# Fitting a minibinder to a strand edge of an acyl-CoA thioesterase

An exposed β-strand poses an awkward chemical problem. Its backbone offers hydrogen bonds to almost any other strand, so specificity has to come from the side chains around it. On this acyl-CoA thioesterase from the Terrabacteria group, those side chains were a mixture of aromatic, aliphatic and charged groups, spread over the strand, nearby loops and the start of a helix.

Target: MAEPARFYHTLRVRYSEIDGQGIVFNSHYMTYCDVAITEYFRNLGILVVGDDAFEFALVRATLEFKRPARLDELLDVHVAVPRLGNKSFTARFEIYPHEDKRPGSPYLEAEIIYVSYCVEEGRAIPVPDRVRERIERYERTGI

Starting binder, 81 residues: GLYLEVKRYEKGGKNYVSLRIRVDEPGTTVKIKAKSSNFSFRKKLVFEKDDDNDYYIFDIVLQMPASVTITFEILDDDFDD

Predicted complex (target, then binder):
């Protein structure tokens, strides 16, 4: 079993009621992944919002639901970027309960393929050199 | 672009996964595949630019046994690496 990725972001599962029918629990896994990848890039000094933001779009997502998270629980969303293509990158997410000890089985495993994208031109573009270099360095060294 | 919302929840003692896909770029094809040990679902969505809407939303709710692993694969084949 592979070790969880070194980068993670901690967030809390909140109660929410859907459509007023007394829904007790839900987990917004894509939102959790979106928050985590944003923080991954922020840690690398890469902004994903604003005038000079790195723009990318989802083109494939595979999510494996392992077991449900519990209400009001803290979660660690681990993120790695194990693959870079010319215009694409693949992010791997694993969601664990926030614990001081070695984690057991994850709640969710996800693999999302994103493409570097120019919103103004409406097309995929090569991953910018500065983004590629920072991802490659971080994945190799942790810095 | 392609936007995906995936929720897992319990309601009335039953387990559900809710999937919402929004496509706001004409000419986009999305393939959805969900499966588990005793369940398989596949759907192909095509958003045509001659619709009256600026976007297309597809919603589906799947009921499943608790503690089942499900893989959703959404593929936009308009992008090439």
């Amino acid at each position: 079993m592979a070790e969880p990725a070194r980068f993670y972001h901690t967030l809390r599962v909140r109660y929410s009621e859907i459509d007023g029918q007394g829904i007790v629990f839900n987990s917004h896994y894509m939102t959790y992944c979106d928050v985590a990848i944003t923080e991954y890039f922020r840690n690398l000094g890469i902004l994903v919002v604003g005038d000079d933001a790195f723009e990318f779009a989802l083109v494939r997502a595979t999510l494996e639901f392992k077991r449900p998270a519990r209400l009001d629980e803290l979660l660690d969303v681990h993120v790695a970027v194990p693959r870079l293509g010319n215009k694409s990158f693949t992010a791997r997410f694993e969601i664990y309960p926030h614990e001081d000890k070695r984690p057991g089985s994850p709640y969710l495993e996800a693999e999302i393929i994103y493409v570097s994208y120019c919103v103004e031109e409406g097309r995929a573009i090569p991953v910018p050199d500065r983004v590629r270099e920072r991802i490659e360095r971080y994945e190799r060294t942790g810095i | 672009g392609l936007y995906l919302e995936v929720k897992r929840y319990e309601k009335g003692g039953k387990n559900y996964v809710s999937l919402r896909i929004r496509v706001d770029e004409p000419g986009t094809t999305v393939k959805i595949k969900a499966k588990s040990s005793n369940f398989s679902f596949r759907k192909k969505l095509v958003f045509e630019k001659d619709d009256d809407n600026d976007y297309y939303i597809f919603d589906i709710v799947l009921q499943m046994p608790a503690s089942v692993t499900i893989t959703f694969e959404i593929l936009d084949d308009d992008f090439d690496d």

The binder laid its first strand along target residues 26–30 and its sixth beside target residues 60–65, while its tail reached target V59 and V115. All structures and outcomes here were computed, and none was measured in an assay. Each round was compared with the template, the best design up to that point.

## Round 1: F79L

Binder F79, in the tail, rested on target V59, V115 and A124. With leucine there, predicted binding was unchanged, and the template stayed. L79 kept both valines and lost A124, suggesting that a smaller hydrophobic group could cover the useful part of this patch.

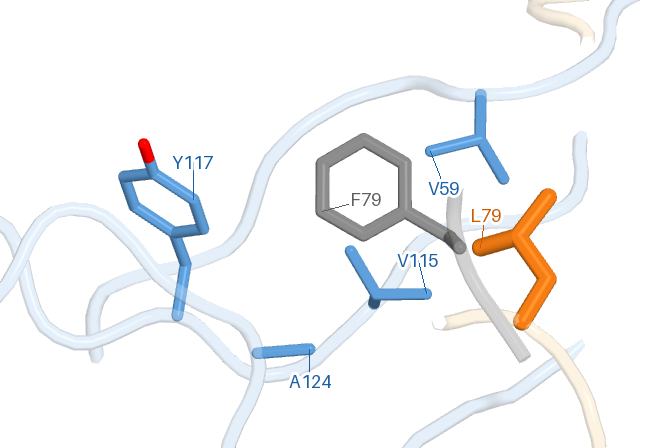
F79L beside target V59, V115, Y117 and A124, with the old side chain gray, the new one orange and target residues blue. Here and below, any dashes link polar atoms that lie close in one sampled model; the text counts only contacts that most of the models share.

## Round 2: S37D/F79Y

Binder S37 sat in a loop with no stable target contact, and F79 lay on its hydrophobic patch. The pair improved predicted binding and entered the template. D37 made no lasting contact either, and Y79 touched the same three target residues as phenylalanine. The contacts did not explain the gain, and neither swap could claim it alone.

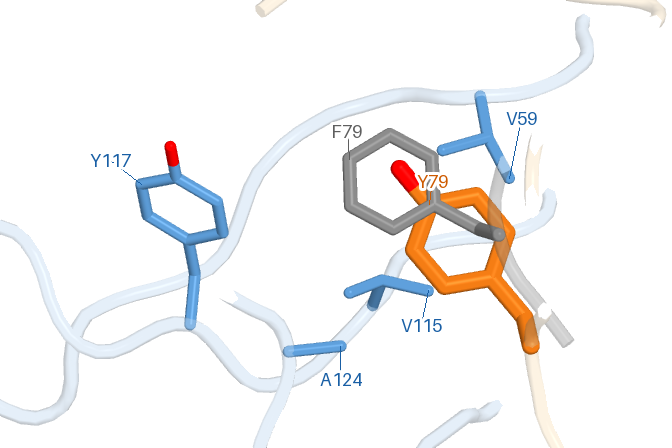
F79Y with target V59, V115, Y117 and A124.

## Round 3: L2A/R8L

Near the binder's N-terminus, L2 leaned on target L58. R8, in the first strand, touched target F65 and shared a backbone hydrogen bond with target S27. Predicted affinity fell sharply, and both swaps were dropped. A2 lost L58, while L8 kept F65 but lost the backbone bond. Binder V6 and K7 also let go of target M30 and H28, so the first strand had probably loosened, through either swap or both.

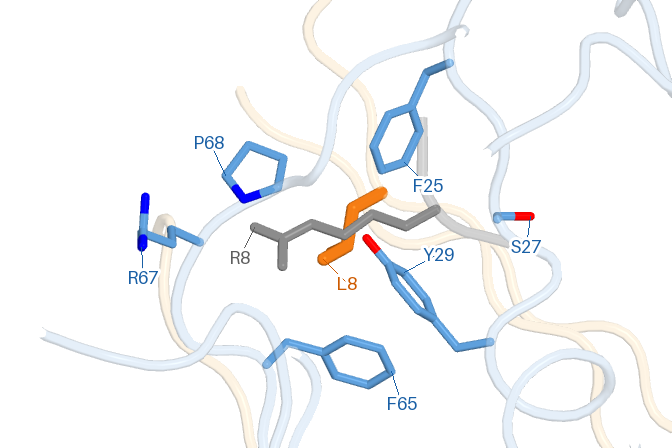
R8L with target S27, Y29, F65 and P68.

## Round 4: I70F

Binder I70, in the sixth strand, paired its backbone with target L63 and set its side chain against target F65. The variant was predicted to bind more tightly and became the template. F70 kept the same partners, perhaps filling the space beside F65 more fully with its ring. Elsewhere, binder L2 gained a backbone bond to target L58, and binder R8 settled against target Y29.

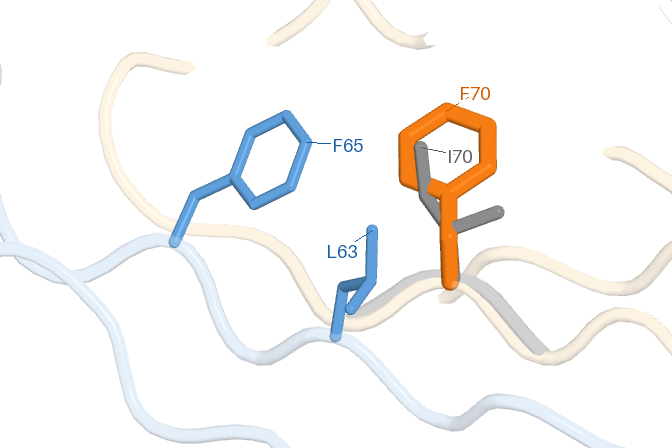
I70F with target L63 and F65.

## Round 5: R8A

Besides its backbone bond to target S27, binder R8 now lay across target Y29 and P68. Alanine was much less likely to bind, by the model, and was not kept. A8 held S27 and Y29 and added a backbone bond to target N26, but no longer reached P68. Backbone pairing apparently could not replace a long side chain spanning the two rings.

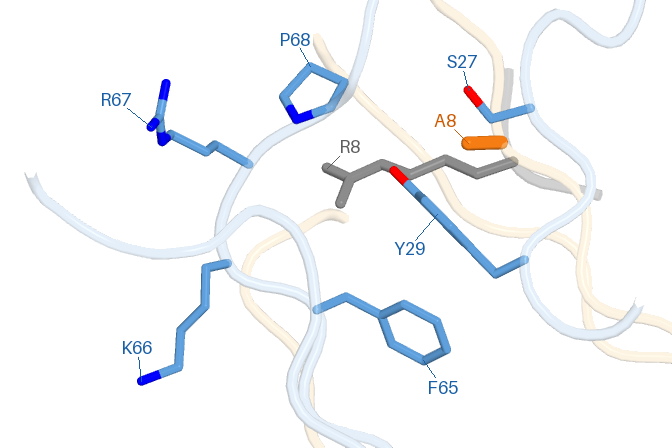
R8A with target S27, Y29, F65 and P68.

## Round 6: K7E

Binder K7, in the first strand, formed a salt bridge with target E17 and touched target N26 and H28. Reversing its charge was predicted to be harmless, and the template kept lysine. E7 hydrogen-bonded to N26 and H28 instead, so the salt bridge seemed replaceable.

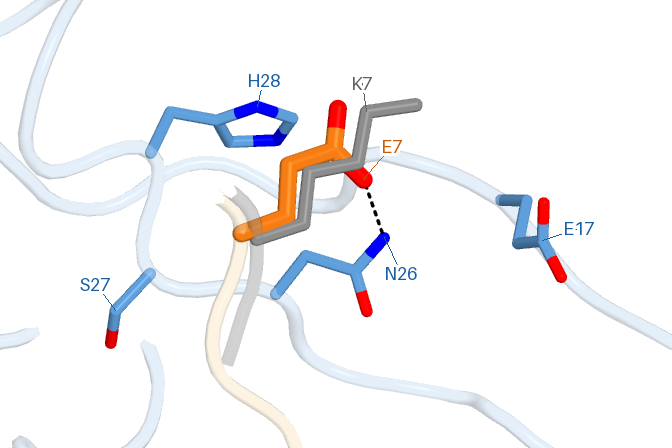
K7E with target E17, N26, S27 and H28.

## Round 7: K7R

The same lysine, between target E17, N26 and H28, became arginine. Predicted affinity held steady, leaving the template as it was. R7 lay against N26 and H28 without the salt bridge. This polar spot appeared indifferent to the sign of the charge.

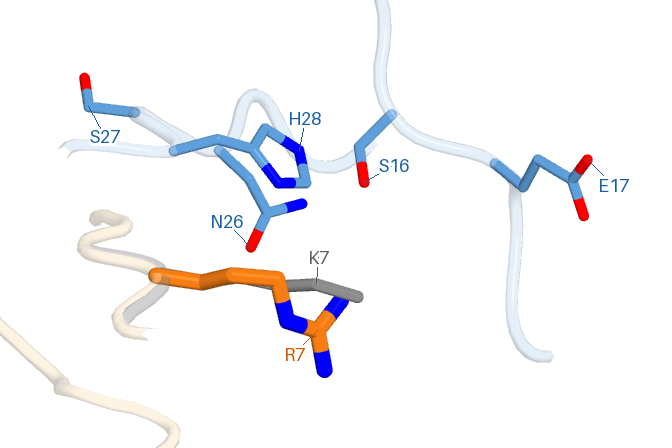
K7R with target E17, N26, S27 and H28.

## Round 8: V6F/K7T

Binder V6 nestled among target M30, L63 and F65, its backbone bonded to target Y29, while K7 faced target E17, N26 and H28. This design was predicted to bind far more weakly and was discarded. F6 lost L63 and the backbone bond, and T7 only grazed target N26 and S27. A ring too large for valine's niche was a plausible cause, although the shortened neighbor may have contributed.

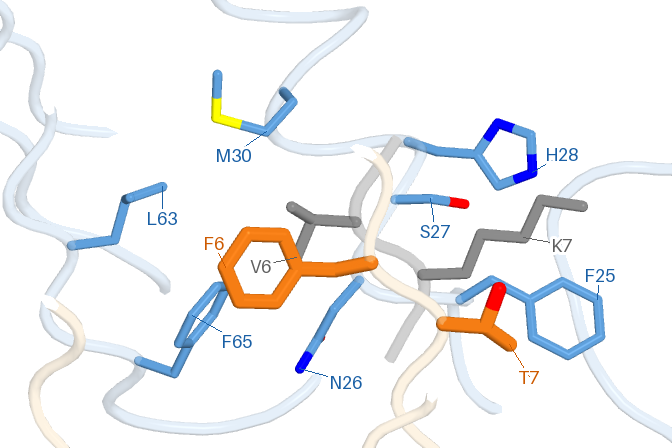
V6F and K7T with target N26, S27, H28, M30, L63 and F65.

## Round 9: E10D

Binder E10, farther along the first strand, only brushed target V24 and P68. Shortening it left predicted binding about the same, so glutamate stayed. D10 skimmed target F25, as might be expected of a position on the rim of the interface.

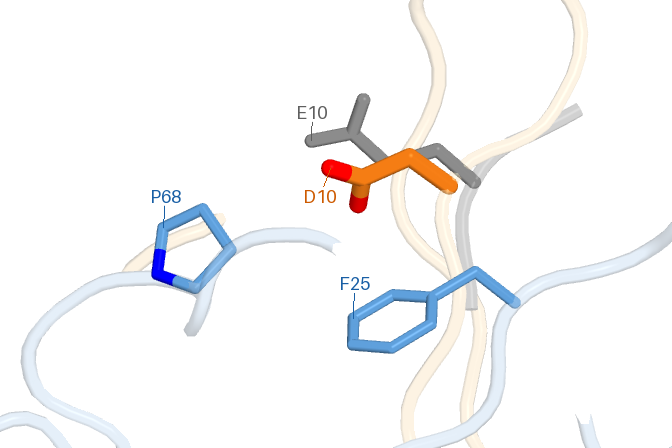
E10D with target F25 and P68.

## Round 10: F70Y/Y79H

Binder F70 sat against target F65 with its backbone bonded to target L63, and Y79 covered target V59 and V115. Predicted binding was greatly reduced, and the template stood. The model could not place this binder with confidence, so there were no new contacts to read. Both swaps added polarity at hydrophobic surfaces, and either might have been responsible.

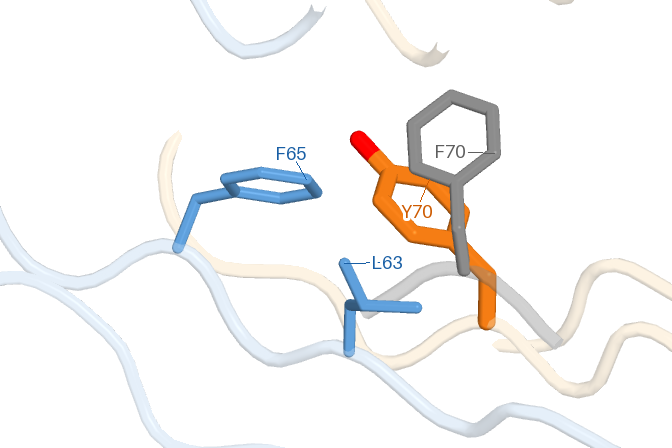
F70Y with target L63 and F65.

## Round 11: R8Q/I74M

Binder R8 spanned target Y29 and P68, while I74, in the sixth strand, made a backbone bond to target V59. Predicted affinity fell, and neither swap was retained. Q8 still reached P68 and hydrogen-bonded to Y29, and M74 added a side-chain contact with V59. Those contacts did not explain the decline, though binder S67 lost its bond to the backbone of target F65, as it had with R8A.

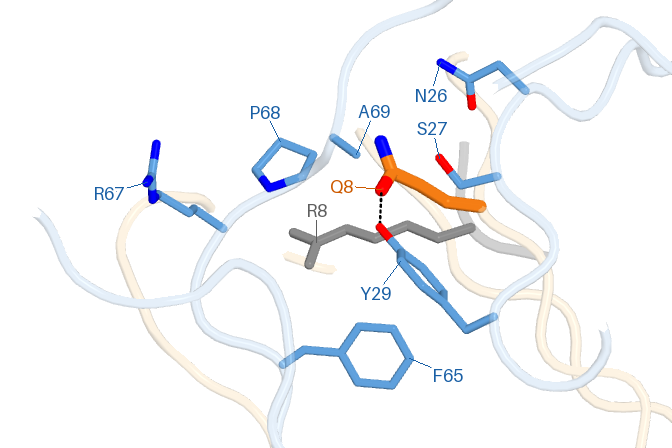
R8Q with target N26, S27, Y29, F65 and P68.

## Round 12: R8F

An aromatic ring replaced the arginine lying over target Y29 and P68. The swap was predicted to be harmful, and arginine stayed. F8 touched target Y29 and F65 but missed P68, and binder V6 lost its backbone bond to Y29. The ring seemed to do better than alanine without matching arginine's flexible reach.

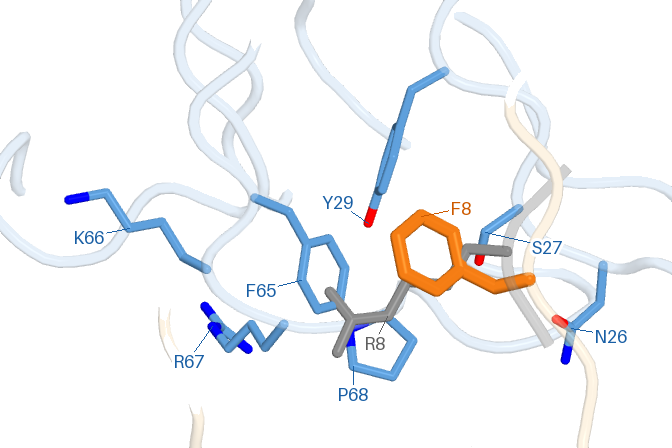
R8F with target S27, Y29, F65 and P68.

## Round 13: A66E/D81N

Binder A66, in the loop before the sixth strand, had glancing contact with target F65 and K66. The terminal D81 hydrogen-bonded to target S88. The resulting design was more likely to bind, by the model, and took over as template. E66 reached target P68, N81 merely brushed target K87, and binder Y79 gained target I113. Better packing at either end might have helped, but the swaps were not tested separately.

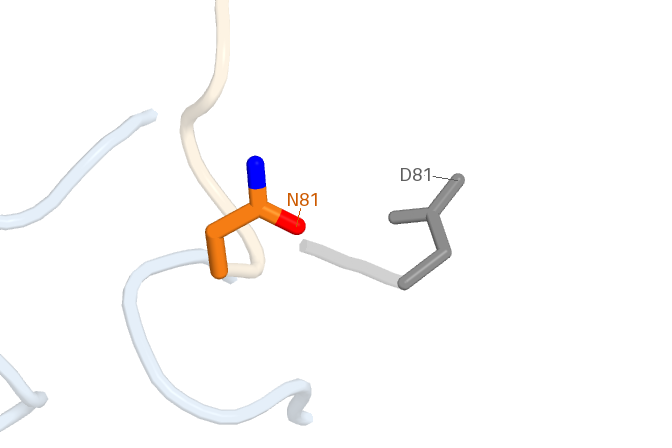
D81N, with the old binder overlaid on the new pose and no target residue near enough to draw.

## Round 14: R8A/V68S

Binder R8 touched target Y29, F65 and P68. Binder V68, in the sixth strand, held target F65 through both backbone and side chain. Predicted affinity fell steeply, and the pair was rejected. A8 kept only target S27 and Y29, and S68 hardly met F65. Since R8A had already been costly alone, this said little about serine.

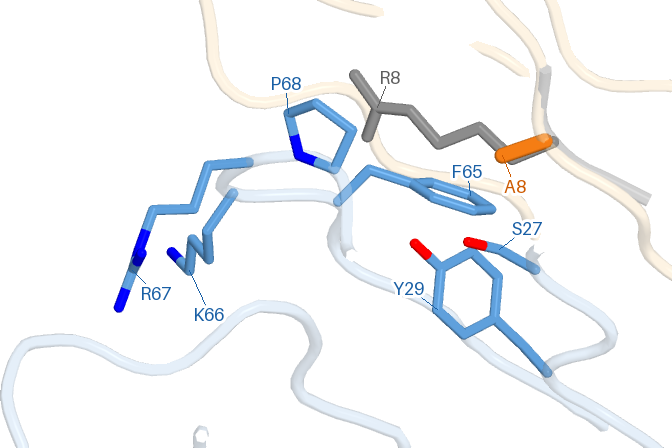
R8A with target S27, Y29, F65 and P68.

## Round 15: V68S

Here the valine gripping target F65 was changed by itself. The design was predicted to bind much more weakly, and valine stayed. S68 made no persistent target contact, and binder M64 also left F65. Valine is hydrophobic and favors strand geometry, so serine probably undermined both the packing and the backbone pairing.

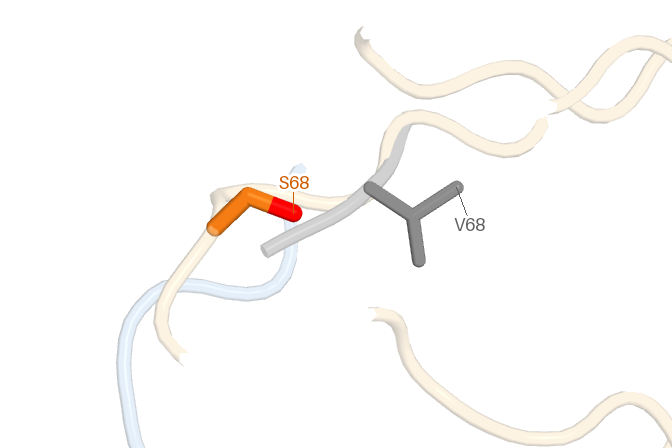
V68S, with the old binder overlaid on the new pose and no target residue near enough to draw.

## Round 16: V68A/Y79F

Binder V68 again started on target F65, while Y79 lay across target V59, S88, I113 and V115. Predicted binding was reduced, and the template was retained. A68 preserved the backbone bond but lost the side-chain contact, and F79 kept only the two valines. Either loss of packing could have accounted for the result.

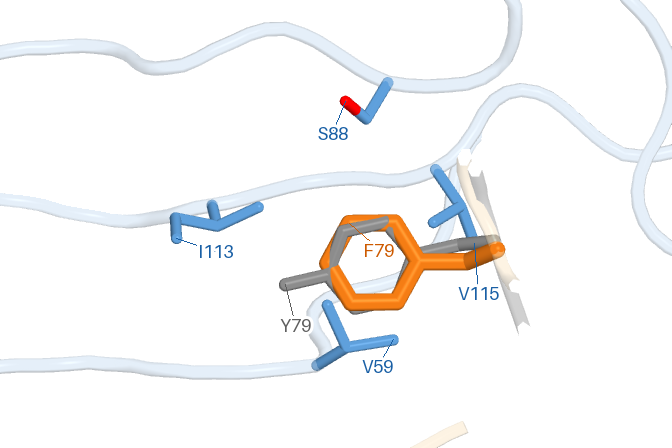
Y79F with target V59, S88, I113 and V115.

## The best design and what the target wants

The round 13 design, carrying S37D/A66E/I70F/F79Y/D81N, was the best overall. It had a confidently modelled interface and was predicted to bind far more tightly than the starting binder.

Final binder: GLYLEVKRYEKGGKNYVSLRIRVDEPGTTVKIKAKSDNFSFRKKLVFEKDDDNDYYIFDIVLQMPESVTFTFEILDDDYDN

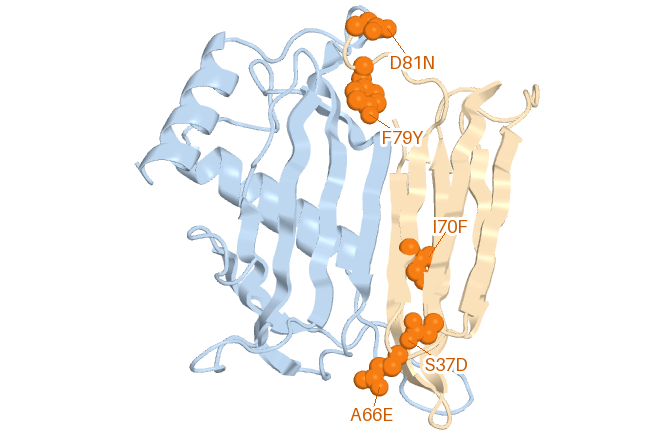
The final complex, with the target pale blue, the binder pale orange and side chains that differ from the start as orange spheres.

The predictions favored backbone pairing along two lines: binder 68, 70, 72 and 74 with target F65, L63, A61 and V59, and binder 6 and 8 with target Y29 and S27. Target F65 was the hub, surrounded by binder V6, R8, V17, M64, V68 and F70.

Around that hub, the model preferred valine at binder 68, phenylalanine over isoleucine at 70, and arginine at 8, lying across target Y29 and P68. Valine at 6 and a hydrophobic group at 79, with tyrosine in the best design, also looked suitable, though the evidence came partly from paired swaps. Binder 7 accepted long side chains of either charge, and binder 10 accepted either acid.

The predictions argued most firmly against replacing R8 or putting serine at binder 68. More tentatively, they disfavored extra bulk at 6 and added polarity at 70 and 79 together.